# Mutating a minibinder against AMP-binding protein from Xenorhabdus bovienii

Target, AMP-binding protein (possibly a single domain): SVLRENYQQQHHKPMPVNTLIALYLDRSLEMVISILAVLKAGGAYVPISPEYPPERVDFILQDSQTPCILTQQRYLAALAEYTRSLSDRPILIAAD

Starting binder: MTLMEQLEARIREYREVVRRGDDPERAAELLEEVLEILYRITGHDPYSESNEGNNYAFRNRDQ

In silico complex, binder last:
């Protein structure tokens, strides 16, 4: 799949089974498609609403240690800020 | 018809309605139906359960 191939190109290794993929998306068809894509690739998903308070987003990203956030272009700058302080920054992929 | 097949059919119908652009109420109805079928497949509303602590990750229940 596109997600598995992108993960492999960025990490130089295959995507492991049950890899946690964060989904930072509006409630939309894109969210549905992204959930299905993660499940088809053998991963697990972590839905993070763009409407969550910042401390909730910080907690989920810190606690989950997700290697990858699937998002939308409009949110890339905000996610760059959220992830700046993480020791291992996740890859940000815009689905649009 | 499996839930997955139903979901795919609703997604196709949603995309066609949006492409025509003449029935936004029907598009909204179809999106809600898509989300309801997704909930039945996964067993979780993606944003509802994440409000209650550390249960924020989901995977395919069958595998």
């Amino acid at each position: 799949s596109v997600l598995r191939e992108n993960y492999q190109q960025q990490h130089h290794k295959p995507m492991p089974v049950n890899t946690l993929i964060a989904l930072y998306l509006d409630r939309s068809l894109e969210m549905v498609i992204s959930i299905l894509a993660v499940l088809k690739a053998g991963g697990a998903y972590v839905p993070i609403s763009p409407e969550y308070p910042p401390e909730r987003v910080d907690f989920i990203l810190q606690d989950s240690q997700t290697p990858c956030i699937l998002t939308q272009q409009r949110y890339l700058a905000a996610l760059a800020e959220y992830t700046r302080s993480l020791s291992d920054r996740p890859i940000l992929i815009a689905a649009d | 018809m499996t839930l997955m097949e139903q979901l795919e059919a609703r997604i196709r119908e949603y995309r066609e309605v949006v492409r025509r652009g003449d029935d936004p109420e029907r598009a909204a109805e179809l999106l809600e139906e898509v989300l309801e079928i997704l909930y039945r497949i996964t067993g979780h509303d993606p944003y509802s359960e994440s409000n209650e602590g550390n249960n924020y990750a989901f995977r395919n229940r069958d595998q």

All structures and binding outcomes here are computational predictions, not measurements.

Trial 1. The starting binder receives L35F and E52G. Its L35, in helix 2, rests on target V32, while its loop residue E52 only grazes target R56. The predicted grip tightens, and this variant becomes the parent sequence. F35 keeps target V32 and adds R27, S28 and M31. The broader ring plausibly buries more surface, though E52G may also contribute.

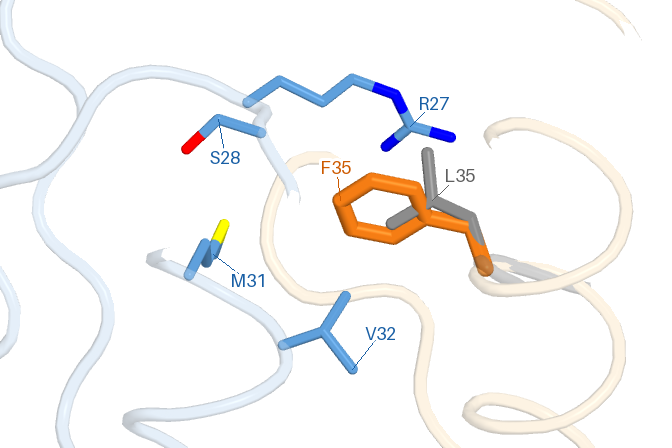
L35F beside target R27, S28, M31 and V32, with the old side chain gray, the new one orange and target residues blue. The close-ups each come from a single predicted structure, whose polar contacts are dashed; some don't hold up in repeat predictions, and the text doesn't count them.

Trial 2. L38F replaces a helix 2 leucine lying against target V32 and I35. In silico, this looks like a downgrade, so the parent sequence stays. F38 also reaches target M31 and polar contacts appear elsewhere, but binder L31 leaves target S28. The bulkier ring may shift how the helix sits.

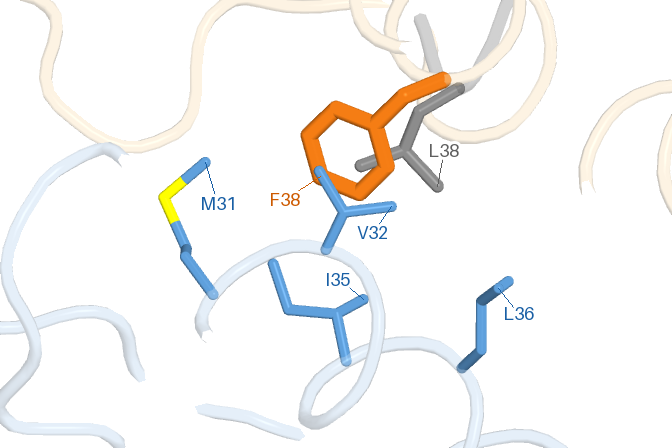
L38F with target M31, V32, I35 and L36.

Trial 3. P46L and R59G alter the binder's loop. P46 touches target M31, I35 and P47, while R59 hydrogen-bonds to target N18 and leans on A44. Predicted affinity improves, and both mutations are carried forward. L46 keeps proline's partners, G59 makes little contact, and binder N60 gains a backbone hydrogen bond with target G43, although binder D45 loses its salt bridge to target R27. Glycine's flexibility may let the neighboring backbone settle against the target.

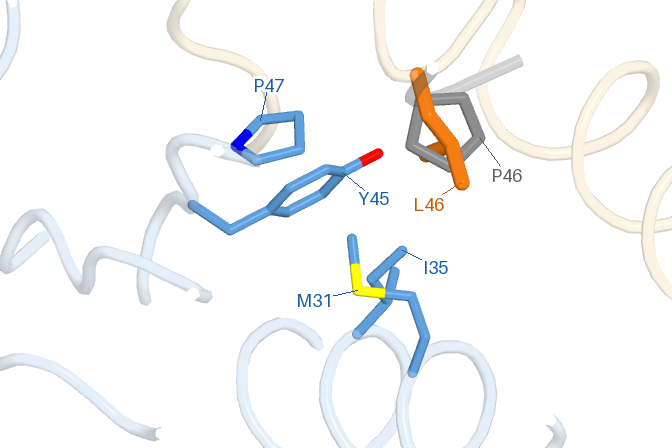
P46L with target M31, I35, Y45 and P47.

Trial 4. L38F is tried on the new parent sequence, again replacing the leucine against target V32 and I35. It lowers predicted affinity sharply and is dropped. The model cannot place this binder reliably, so there are no contacts to interpret.

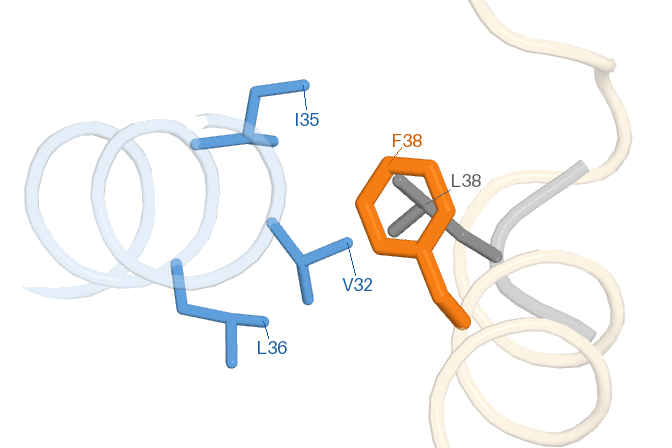
L38F with target V32, I35 and L36.

Trial 5. M4W changes a helix 1 residue touching target L36, and R61E changes a tail residue that touches target A44 and makes a backbone hydrogen bond to N18. According to the model, the pair likely diminishes binding, and neither is kept. W4 still meets target L36, but E61 has no stable partner and binder N60 loses its bond to target G43. A loosened tail could explain the decline.

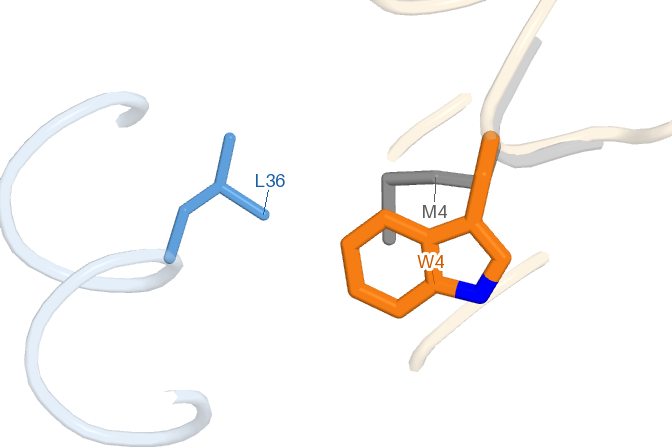
M4W with target L36.

Trial 6. F58Y adds a hydroxyl to a binder loop residue that lies against target Y45 and P47 and pairs its backbone with that of Y45. The predicted grip stays about as it was, and F58 is retained. Y58 makes the same contacts, suggesting that the ring and backbone do the work.

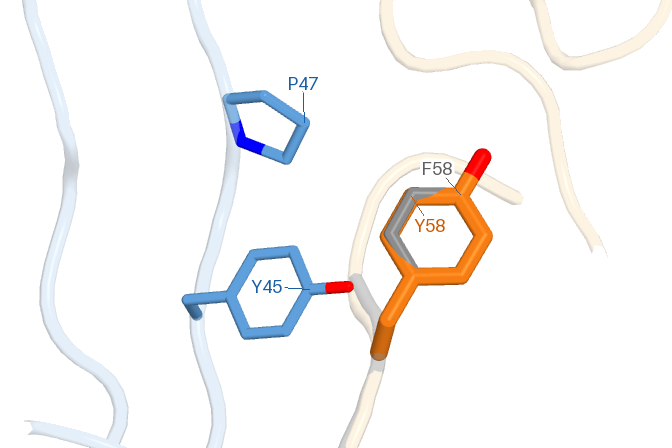
F58Y with target Y45 and P47.

Trial 7. L46P restores the binder's original proline where leucine touches target M31, I35 and P47. Computationally this looks like an upgrade, and it becomes the parent sequence. P46 keeps those partners, while neighboring Y47 trades contact with target P47 and I48 for hydrogen bonds to the backbone of D26 and R27. Proline's rigidity may help aim that tyrosine. Only R59G now remains from trial 3, so that gain traces to the glycine.

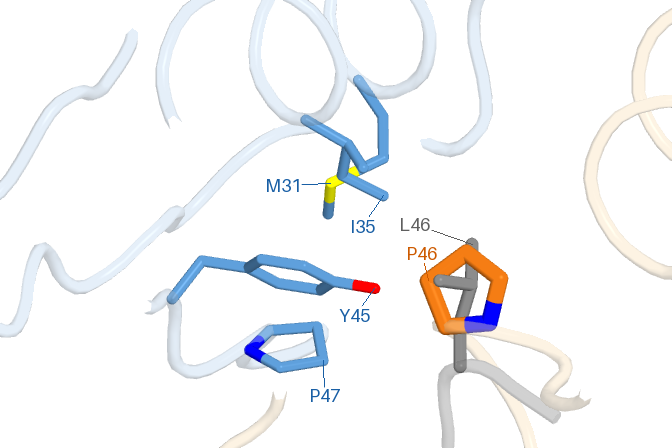
L46P with target M31, I35, Y45 and P47.

Trial 8. R61M and D62E change tail residues that both skim target N18, with R61 also near A44. Predicted affinity holds roughly steady, and the parent sequence stays. Neither new residue finds a lasting partner, though binder N60 gains a hydrogen bond to target N18. These side chains probably contribute little here.

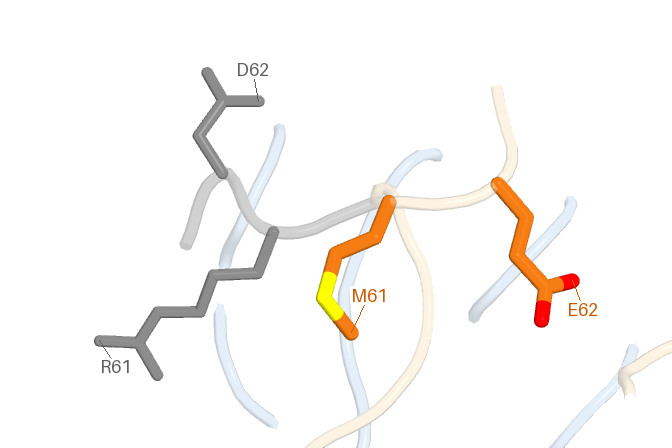
R61M and D62E, with the old binder overlaid on the new pose and no target residue near enough to draw.

Trial 9. E32K and F35Y alter helix 2, where E32 forms a salt bridge with target R27 and F35 covers target R27, S28 and V32. Together they lower predicted affinity greatly and are discarded. K32 has no stable contact, Y35 keeps only target V32, and helix 1 contacts shift. Lysine may repel the arginine, and the hydroxyl may be costly to bury, but these effects cannot be separated.

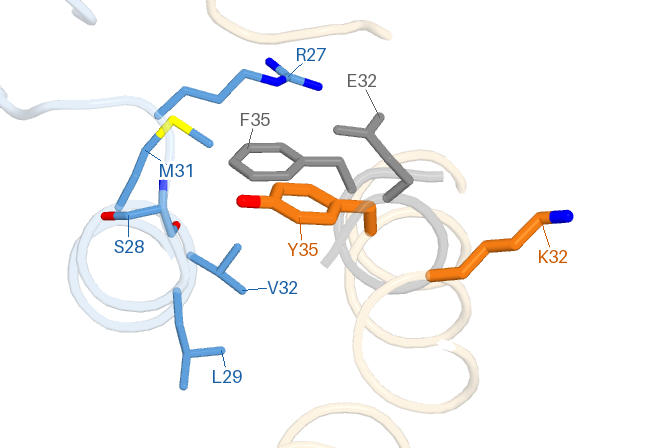
F35Y and E32K with target R27, S28, L29, M31 and V32.

Trial 10. G53Y and Y56W enlarge two binder loop residues. G53 merely brushes target F59, whereas Y56 nestles among target V46, I60, D63 and S64, hydrogen-bonding to D63 and the S64 backbone. The model suggests much weaker binding, so neither is kept. Y53 reaches target I60, but W56 only skims target Y45, V46 and P47. Tryptophan probably cannot reproduce tyrosine's fit and hydrogen bonds, and Y53 may also interfere.

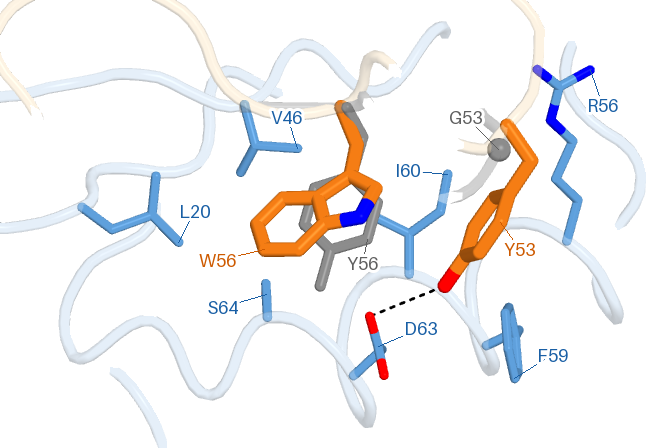
Y56W and G53Y with target L20, V46, R56, F59, I60, D63 and S64.

Trial 11. N60L and R61I make the tail more hydrophobic. Binder N60 touches target G42 and bonds backbone to backbone with G43, while binder R61 grazes target N18 and A44. The modelled grip loosens, and the pair is dropped. L60 moves to target L39 without the G43 bond, I61 only brushes target N18, and binder H44 leaves target Y45. Leucine may draw the tail out of position.

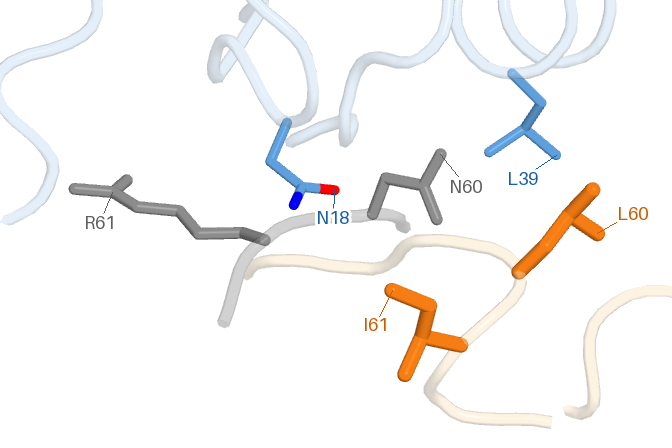
N60L and R61I with target N18 and L39, the old binder overlaid on the new pose.

Trial 12. M4F replaces the methionine on target L36, and G59P replaces the glycine lightly touching target L39, G43, A44 and Y45. In silico this is a large downgrade, and the parent sequence stands. F4 retains target L36, P59 grazes only target A44, and binder N60 loses its bond to target G43. Proline may forbid the backbone shape that bond needs, although M4F could share the blame.

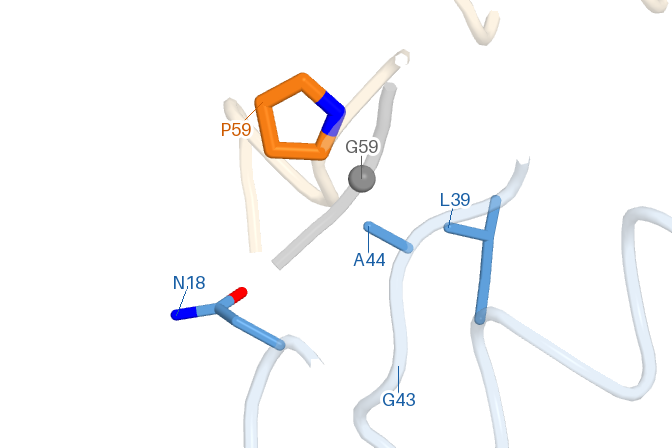
G59P with target N18, L39, G43 and A44.

Trial 13. L31I and F35M change helix 2, where L31 lies on target S28 and L29, and F35 on target R27, S28 and V32. Predicted affinity declines steeply, so both are rejected. I31 loses steady contact, M35 touches only target M31, and the salt bridge from binder E32 to target R27 disappears. Shape seems to matter here, since both replacements are still hydrophobic.

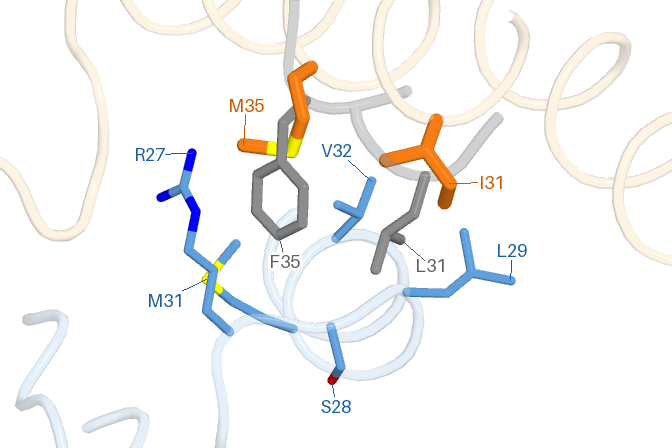
F35M and L31I with target R27, S28, L29, M31 and V32.

Trial 14. H44W replaces a binder loop histidine that both rests against and hydrogen-bonds to target Y45. It lowers computed affinity sharply and is not kept. W44 touches target P47 instead, binder P46 leaves target I35, and binder Y47 loses its bonds to target D26 and R27. The larger ring apparently disturbs this whole stretch of loop.

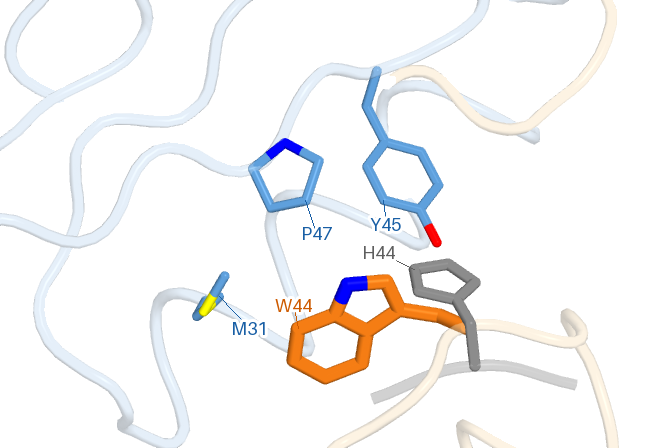
H44W with target M31, Y45 and P47.

Trial 15. Y56N shrinks the binder tyrosine that contacts target V46 and I60 and hydrogen-bonds to D63 and S64. From what the model says, binding likely falls a great deal, so Y56 stays. N56 only grazes target Y45, V46 and P47, and binder H44 loses target Y45. Asparagine is polar but probably too short to fill the site and reach those hydrogen-bond partners.

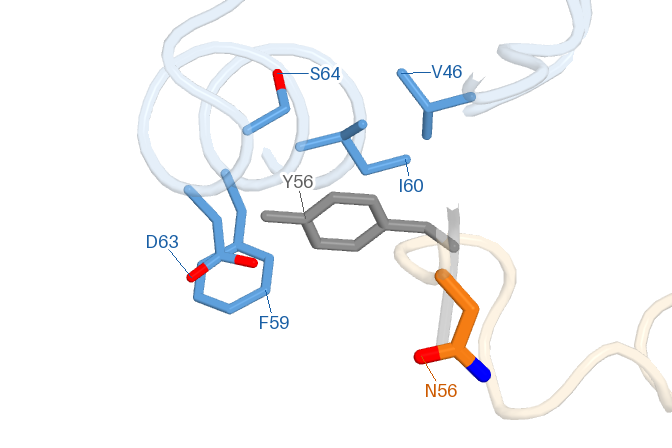
Y56N with target V46, F59, I60, D63 and S64.

Trial 16. L31M and L38F replace helix 2 leucines, the first on target S28 and L29, the second on target V32 and I35. The predicted grip loosens greatly, and both are discarded. Binder M31 keeps only target L29, F38 keeps leucine's partners, and binder D45 replaces E32 in the salt bridge to target R27. The helix may again sit differently, consistent with L38F faring poorly alone.

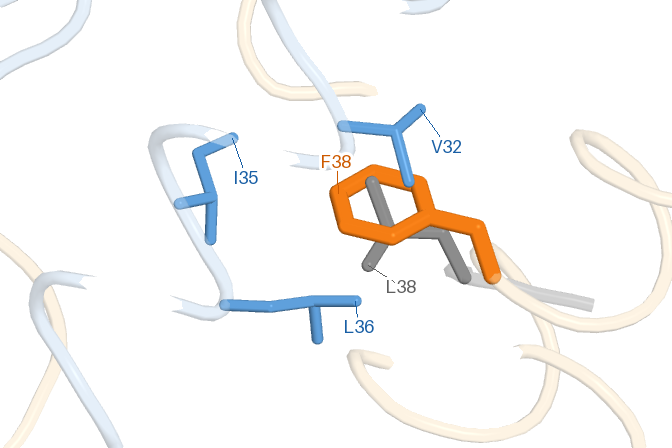
L38F with target V32, I35 and L36.

Trial 17. L31M now comes with F35V, changing the binder residues that together cover target R27, S28, L29 and V32. The computation points to a severe downgrade, and the parent sequence is unchanged. No dependable bound arrangement emerges, so contacts cannot explain the result. Valine may simply be too small to replace the ring.

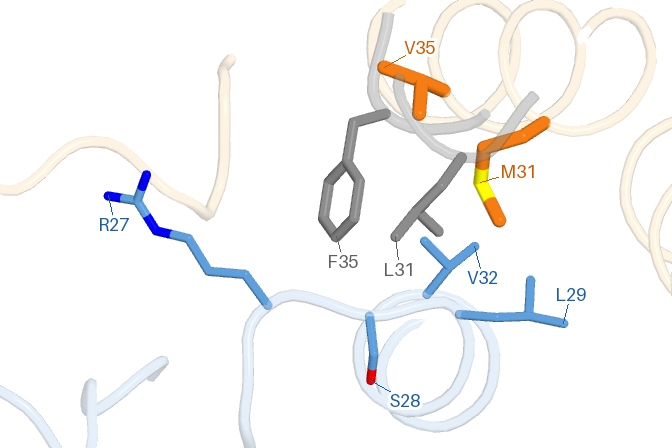
F35V and L31M with target R27, S28, L29 and V32.

Trial 18. P46Y and F58K alter the binder's loop, where P46 meets target M31, I35 and P47, and F58 lies on target Y45 and P47. Predicted affinity drops steeply, and neither is kept. Y46 touches only target Y45, while K58 grazes target A44 and lacks the backbone bond to Y45. Binder H44 and Y47 lose hydrogen bonds too, suggesting that one or both mutations unseat the loop.

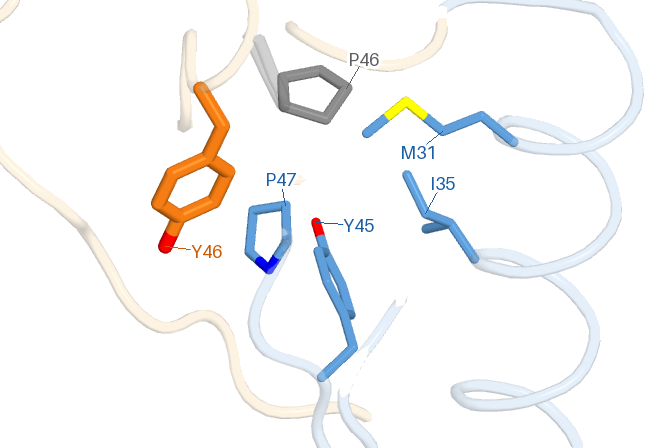
P46Y with target M31, I35, Y45 and P47.

The best design carries L35F, E52G and R59G. It is predicted to bind far better than the starting binder, with a confidently modelled interface.

Final binder: MTLMEQLEARIREYREVVRRGDDPERAAELLEEVFEILYRITGHDPYSESNGGNNYAFGNRDQ

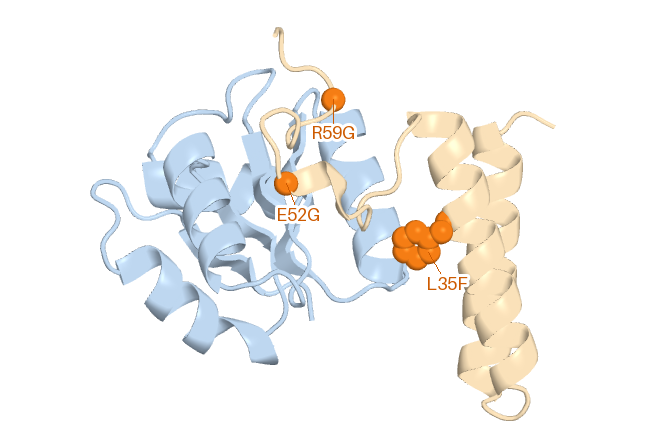
The final complex, with the target pale blue, the binder pale orange and side chains that differ from the start as orange spheres.

The predictions favor a hydrophobic helical face against target L29, V32, I35 and L36, supplied by binder M4, L7, I11, Y14, L31, V34, F35 and L38. Leucine is preferred to phenylalanine at 38. Leucine at 31, phenylalanine at 35 and glutamate at 32, opposite target R27, also appear favored, though these positions change only in paired mutations.

In the binder's loop, the predictions favor histidine at 44 against target Y45, proline at 46, and Y47 bonding to the target backbone from L25 to R27. Position 56 suits tyrosine, which combines a ring with hydrogen bonds to target D63 and S64, while 58 accepts phenylalanine or tyrosine. Glycine at 59 seems to let N60 pair with target G43.

The modelled results argue against extra bulk at binder 38 and 44 and against replacing Y56. Paired mutations also caution against a positive charge at 32 or 58, proline at 59, and tail changes that sacrifice the backbone bond to target G43.